A miniprotein binder for a bacterial DNA repair methyltransferase

The starting design is a 67-residue binder with three helices, set against a bacterial methylated-DNA--protein-cysteine methyltransferase. Its second helix lies along a helix of the target, its third reaches a loop near the target's amino terminus, and its first meets the target's carboxy-terminal tail. The structures and every effect on binding described here come from computation, with no experiment behind them.

Target sequence: MTYYAKIGSPIGELLIVSNGISITRICMDNQKYGADIEEDWIERSNLEPISLAREQLNAYFAGHLKKFDLPLTMIGTPFQKRVWAELIKIPFGEIISYGELARRIDNPNASRAVGLANGKNPMAIVVPCHRVIGSNGSLTGYGGGLPNKQYLLEMERTLEQGNVNSASNFEGDLWTWSEQNELPLKNGS

Starting binder sequence: MTIEELKKEVLELIEKADPKDRKIFFLLYMVIINLHEQNKKGETDFDESNFKRHLRGLAEYIKAALQ

Folding the sequences together gives this model.
Amino acid sequence: MTYYAKIGSPIGELLIVSNGISITRICMDNQKYGADIEEDWIERSNLEPISLAREQLNAYFAGHLKKFDLPLTMIGTPFQKRVWAELIKIPFGEIISYGELARRIDNPNASRAVGLANGKNPMAIVVPCHRVIGSNGSLTGYGGGLPNKQYLLEMERTLEQGNVNSASNFEGDLWTWSEQNELPLKNGS
Amino acid sequence: MTIEELKKEVLELIEKADPKDRKIFFLLYMVIINLHEQNKKGETDFDESNFKRHLRGLAEYIKAALQ
């Protein structure tokens, strides 16, 4: 039986898919290799694998979670699974090249094949394929589109530099920030 | 909705948030703003359509967090 839920995020609606025991897909709204909901799928946002994924994704976007801990079932070739397993190891706020990823799977000449496997990632965000870029800084090879990849990378960089979990000192003056950036707030003077 | 209306909605939602969350939500808002400014310089693919989409996405995310 296939279960699903949709959640909102700063990168649009995310589709979470489960077999009842594990997460099988996480898809962005406009993903190249995404899934279409079928009529026999059951919407079940409170099912434990799905509810856990929802909680962790919400915490991720809030800057409170940097490493996912979810039951995943990934279907693919042995090569694809090796690539995806190495992607999971890339820490929040870090990036590597396709060449470095190829080296990590002991196949240093496979950068193009690694890029294809990266683009076919079944688990957006949780398997962090957005953290891999071209050696020249290019953002190619992302199935969720370049704007989403750009957002995720900039968000992670910004939150990592800020260390918002322990040292944030913004508490006093959102109003002053708004005025300095020419942004309206309620009851501005 | 216009861009200015979307920005206003997001900022109003941030103001309603728990004080400890406002800074993070404002940083997320600034990520969207900065990517759009970089697009004007040709440095990103973050055009007006993507700018509005991400502002709406952030607004919906914050609304859900307020519940």

At the center of the starting interface, binder residues Val31, Ile32, Leu35 and His54 gather around the target's Tyr151. Farther out, the binder's Tyr61 rests on target residues Ser9, Pro10, Asn58 and Phe61.

The first step puts alanine in place of Ile24 in the binder's second helix, and computed binding stays about level. Isoleucine touches the target's Ala62 and Val164, whereas alanine reaches only Ala62. A new hydrogen bond from binder Asp21 to target His64 may offset the loss. The starting design remains the running best.

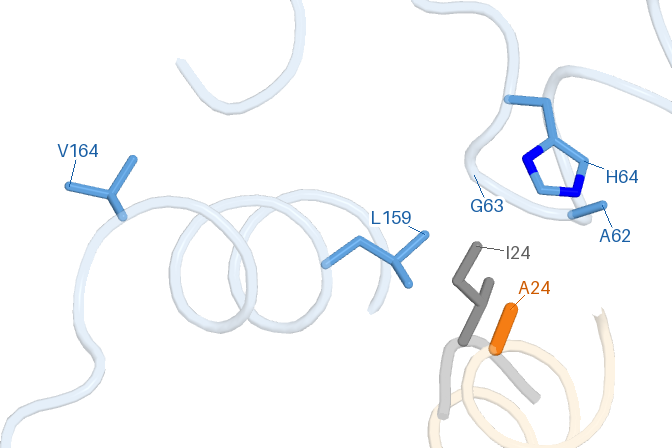
Alanine in place of Ile24 near target Ala62 and Val164, with the old side chain gray, the new one orange and target residues blue. Each close-up shows one of several predicted models, with close polar atoms joined by dashes; only those that persist from model to model count as bonds in the text.

With aspartate in place of Arg22, in the same helix, the binder is far less likely to bind, by the model. The arginine only grazes target Leu174, yet the variant cannot be placed reliably on the target. Reversing the charge may be responsible, but that faint contact does not explain so large a loss.

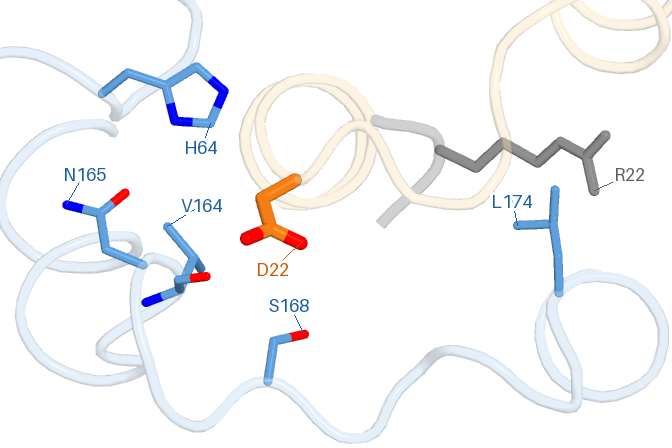
Aspartate in place of Arg22, overlaid on the earlier pose near target His64 and Leu174.

Next comes asparagine in place of Lys23, and the modelled interaction gets weaker. The lysine lies against the target's Phe170 and Glu171, which a shorter side chain may fail to reach. The variant's position is too uncertain to confirm this.

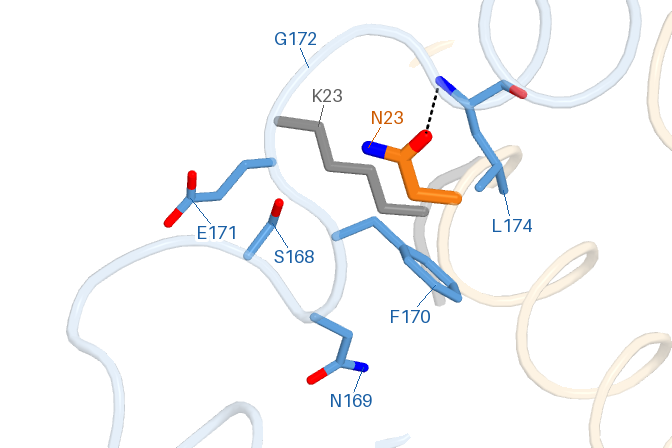
Asparagine in place of Lys23, with target Phe170, Glu171 and Leu174.

In the first helix, serine in place of Glu15 comes out behind in the prediction. Glutamate rests against target Lys186 and hydrogen bonds to its backbone, while serine only skims Leu185 and Lys186. Other binder residues lose contact with target Leu183 and Pro184, suggesting a looser hold on the tail.

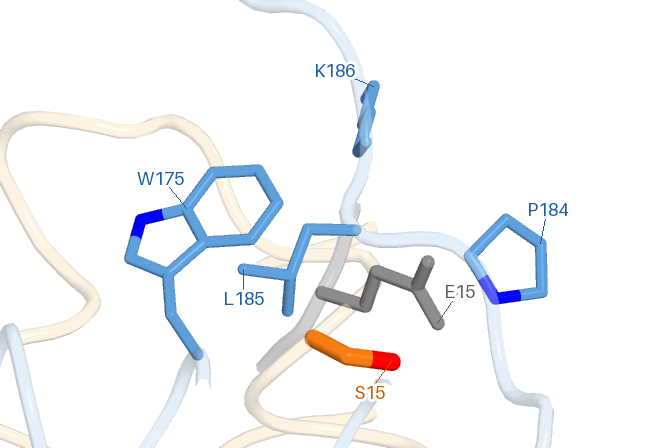
Serine in place of Glu15, beside target Leu185 and Lys186.

With glutamine in place of Glu15, computed binding goes up. Glutamine makes no lasting contact with the target and also gives up the bond to Lys186, so losing that bond cannot alone account for the serine result. Both substitutions remove a negative charge. Glutamine may differ by supporting a helix better than serine does, but the contacts leave the gain unexplained. This variant becomes the running best, and Gln15 is carried forward.

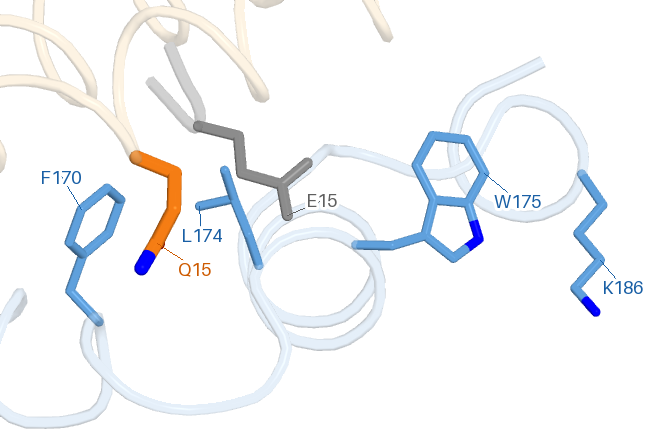
Glutamine in place of Glu15, with target Trp175 and Lys186.

Valine in place of Ile32, in the second helix, weakens the modelled interaction. Both side chains touch target Tyr151, but valine is one carbon smaller, and the binder's loop residues Thr44 and Asp45 lose their contacts with target Gln150. The fuller side chain may help seat this region.

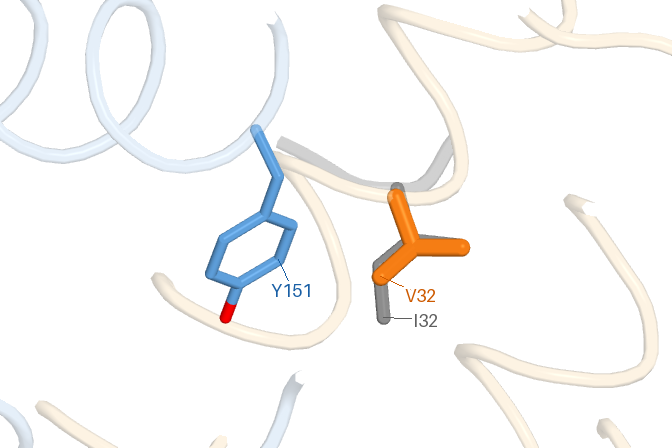
Valine in place of Ile32, next to target Tyr151.

The next step puts asparagine in place of Met30, and the design falls behind in the prediction. Methionine has no consistent target partner at this stage, and asparagine merely brushes Phe170. The binder shifts, separating its Leu27 from target Asn163 and its Val31 from target Thr158. Asparagine, polar and a poor helix former, may unsettle the helix that carries them.

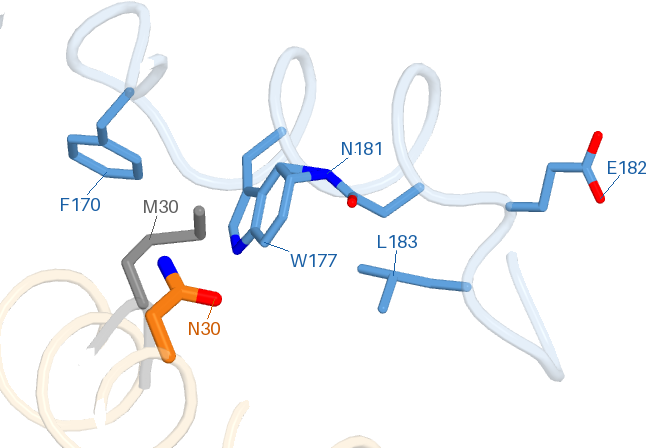
Asparagine in place of Met30, with target Phe170 and Trp177.

In the third helix, asparagine in place of Gly57 makes the binder far more likely to bind, by the model. Glycine, lacking a side chain, scarcely meets the target's Ser9 and Pro10. Asparagine lies against Ile11 and Gly12 of that loop and hydrogen bonds to the Ile11 backbone. Loops often leave backbone groups available to a side-chain amide, which probably contributes to the gain.

The binder also resettles. Its Leu28 backbone gains a hydrogen bond to target Tyr151, and its Phe46 now meets target Leu146 and Gln150, although some contacts, including that of binder Val31 with target Thr158, are lost. Asn57 joins Gln15 in the running best.

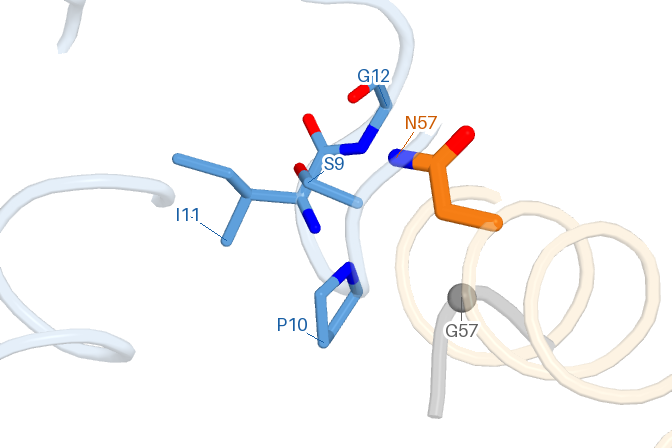
Asparagine in place of Gly57, beside the target loop from Ser9 to Gly12.

One helical turn along, phenylalanine in place of Tyr61 sends computed binding sharply down. Tyrosine now covers the target's Gly8, Ser9 and Pro10, whereas phenylalanine sits against target Pro10, Phe61 and Ala62. The binder moves, and the hydrogen bonds made by its Asn57 and Leu28 both disappear. Since only a hydroxyl group is removed, that group seems to help position the ring, even with no hydrogen bond to the target evident in the running best.

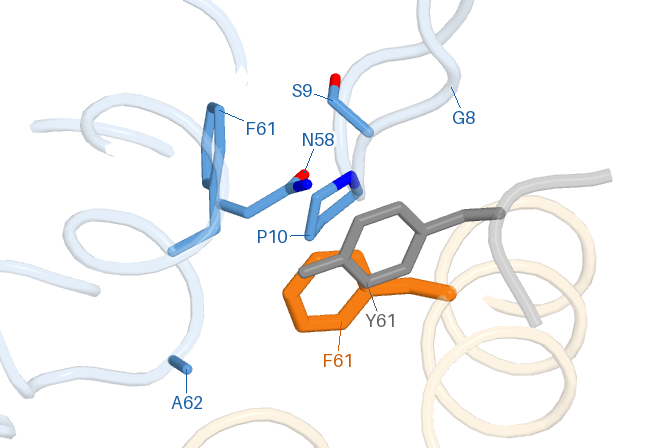
Phenylalanine in place of binder Tyr61, with target Pro10, Phe61 and Ala62.

Phenylalanine in place of Asp21, early in the second helix, leaves the binder less likely to bind, by the model. Neither residue holds a contact with the target, and binder Lys23 actually gains contacts with target Ala167 and Phe170. The interface offers no clear reason for the decline.

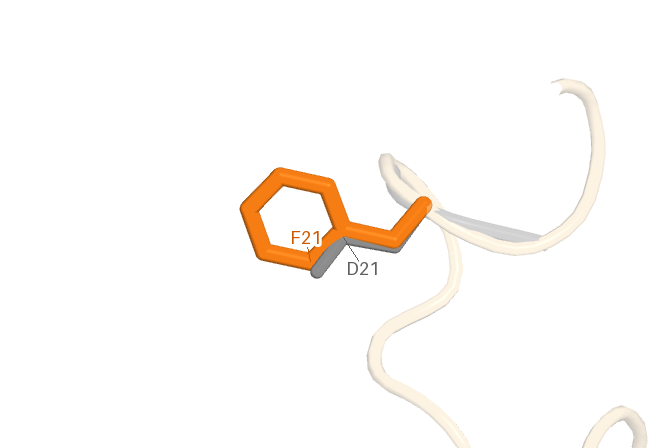
Phenylalanine in place of Asp21, with the old binder overlaid on the new pose and no target residue near enough to draw.

With lysine in place of Val31, the modelled interaction gets much weaker. Valine nestles among the target's Tyr151, Glu154 and Met155, and the lysine variant has no dependable docked arrangement. Although Glu154 offers an opposite charge, the site probably cannot accommodate a long, charged side chain where a compact hydrophobic one fits.

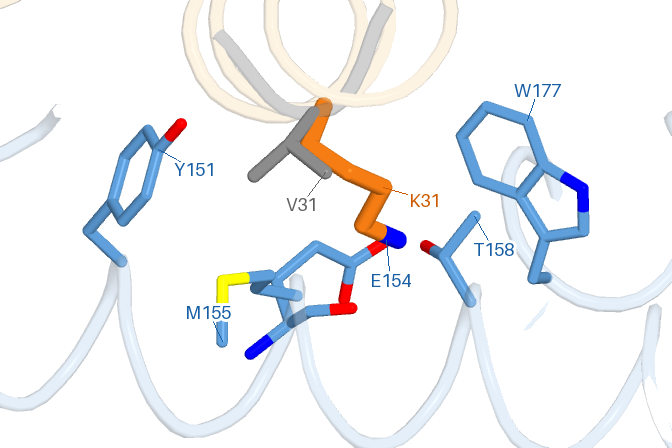
Lysine in place of Val31, overlaid on the earlier pose among target Tyr151, Glu154 and Met155.

In the loop between the second and third helices, asparagine in place of Phe46 lowers computed binding. The ring covers target Leu146, Pro147 and Gln150, while asparagine keeps hold of none of them. The binder shifts and loses the bond from its Leu28 to target Tyr151. A new hydrogen bond from binder Gln38 to target Glu154 apparently cannot make up for the lost packing.

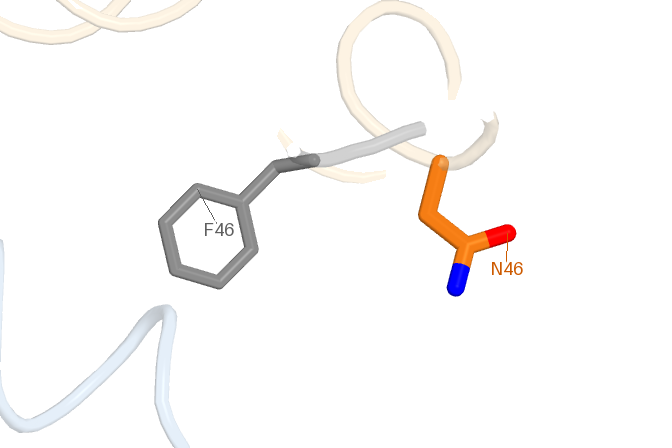
Asparagine in place of Phe46, with the old binder overlaid on the new pose and no target residue within drawing range.

Tyrosine in place of Phe26 comes out about even in the prediction. In the running best this second-helix phenylalanine has no stable target contact, and tyrosine only brushes the target's Phe170 and Asp173. The extra hydroxyl seems to matter little here, and Phe26 stays.

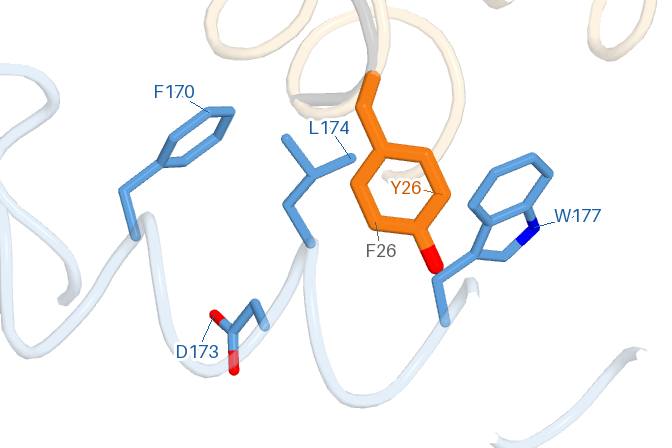
Tyrosine in place of Phe26 near target Phe170 and Asp173, with the old binder overlaid on the new pose.

With serine in place of Asn34, also in the second helix, computed binding goes down. Asparagine hardly reaches target Glu154, whereas serine hydrogen bonds to it. However, the binder shifts and its Phe46 leaves target Leu146, so the new bond may come at the expense of fit elsewhere.

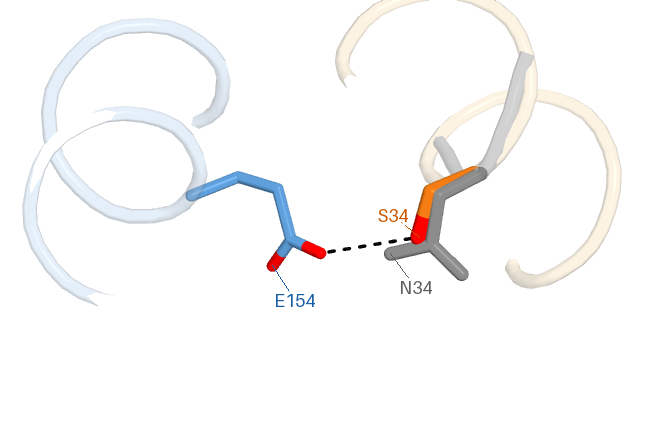
Serine in place of Asn34 beside target Glu154, with the old binder overlaid on the new pose.

Glutamate in place of Leu58, in the third helix, comes out far behind in the prediction. Leucine lightly touches target Pro10, and glutamate lightly touches Pro10 and Tyr151. The binder moves, gaining hydrogen bonds to target Gln150 and Asn148 but losing those made by its Leu28 and Asn57. A charge beside these largely nonpolar rings may be what displaces it.

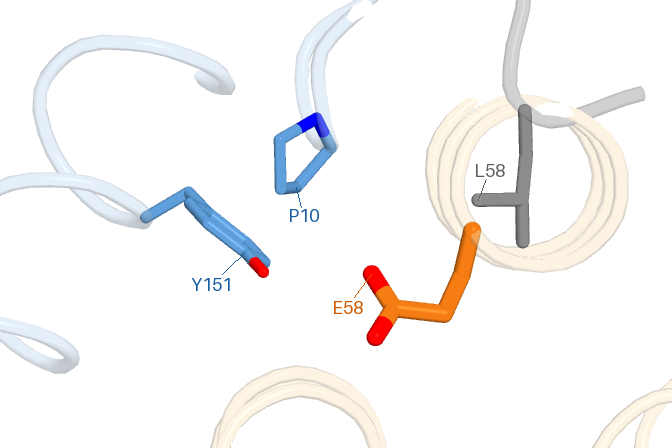
Glutamate in place of Leu58, with target Pro10 and Tyr151.

Arginine in place of Leu35 greatly weakens the modelled interaction. Leucine fits against Gln150, Tyr151 and Glu154 on the target helix, and no trustworthy placement emerges for the variant. As at position 31, a long, charged side chain probably disrupts close packing.

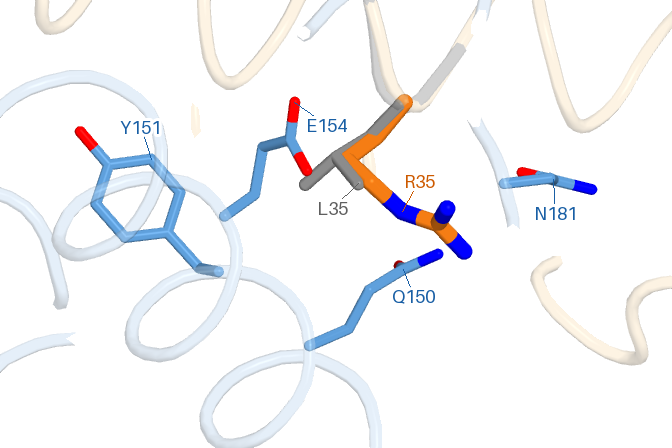
Arginine in place of Leu35, overlaid on the earlier pose near target Gln150, Tyr151 and Glu154.

The best design overall carries glutamine in place of Glu15 and asparagine in place of Gly57. It comes out far ahead of the start in the prediction, and its interface is modelled with confidence.

Final binder sequence: MTIEELKKEVLELIQKADPKDRKIFFLLYMVIINLHEQNKKGETDFDESNFKRHLRNLAEYIKAALQ

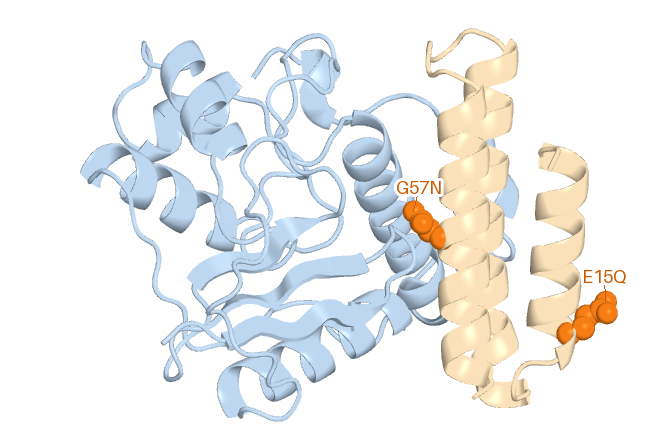
The final complex, with the target pale blue, the binder pale orange and the side chains of Gln15 and Asn57 as orange spheres.

The predictions favor a binder that holds two parts of this target together. Along the target helix from Leu146 to Leu159, they favor hydrophobic side chains: compact Val31, the fuller Ile32 and Leu35 around target Tyr151, and aromatic Phe46 over target Pro147, with binder Leu27, Leu28 and His54 adding contacts. Along the target stretch from Gly8 to Gly12, they favor an amide at binder position 57 that can reach the backbone, and tyrosine over phenylalanine at 61. Away from this core, glutamine is preferred at 15, while alanine at 24 and tyrosine at 26 are tolerated.

The changes to avoid most, by the model, are charged residues at binder positions 31, 35 and 58, charge reversal at 22, and loss of the Tyr61 hydroxyl. Smaller penalties attend serine at 15 or 34, phenylalanine at 21, valine at 32, and asparagine at 23, 30 or 46. An added hydrogen bond appears to help only when the packing around target Tyr151 and the hold on the Ile11 loop are preserved.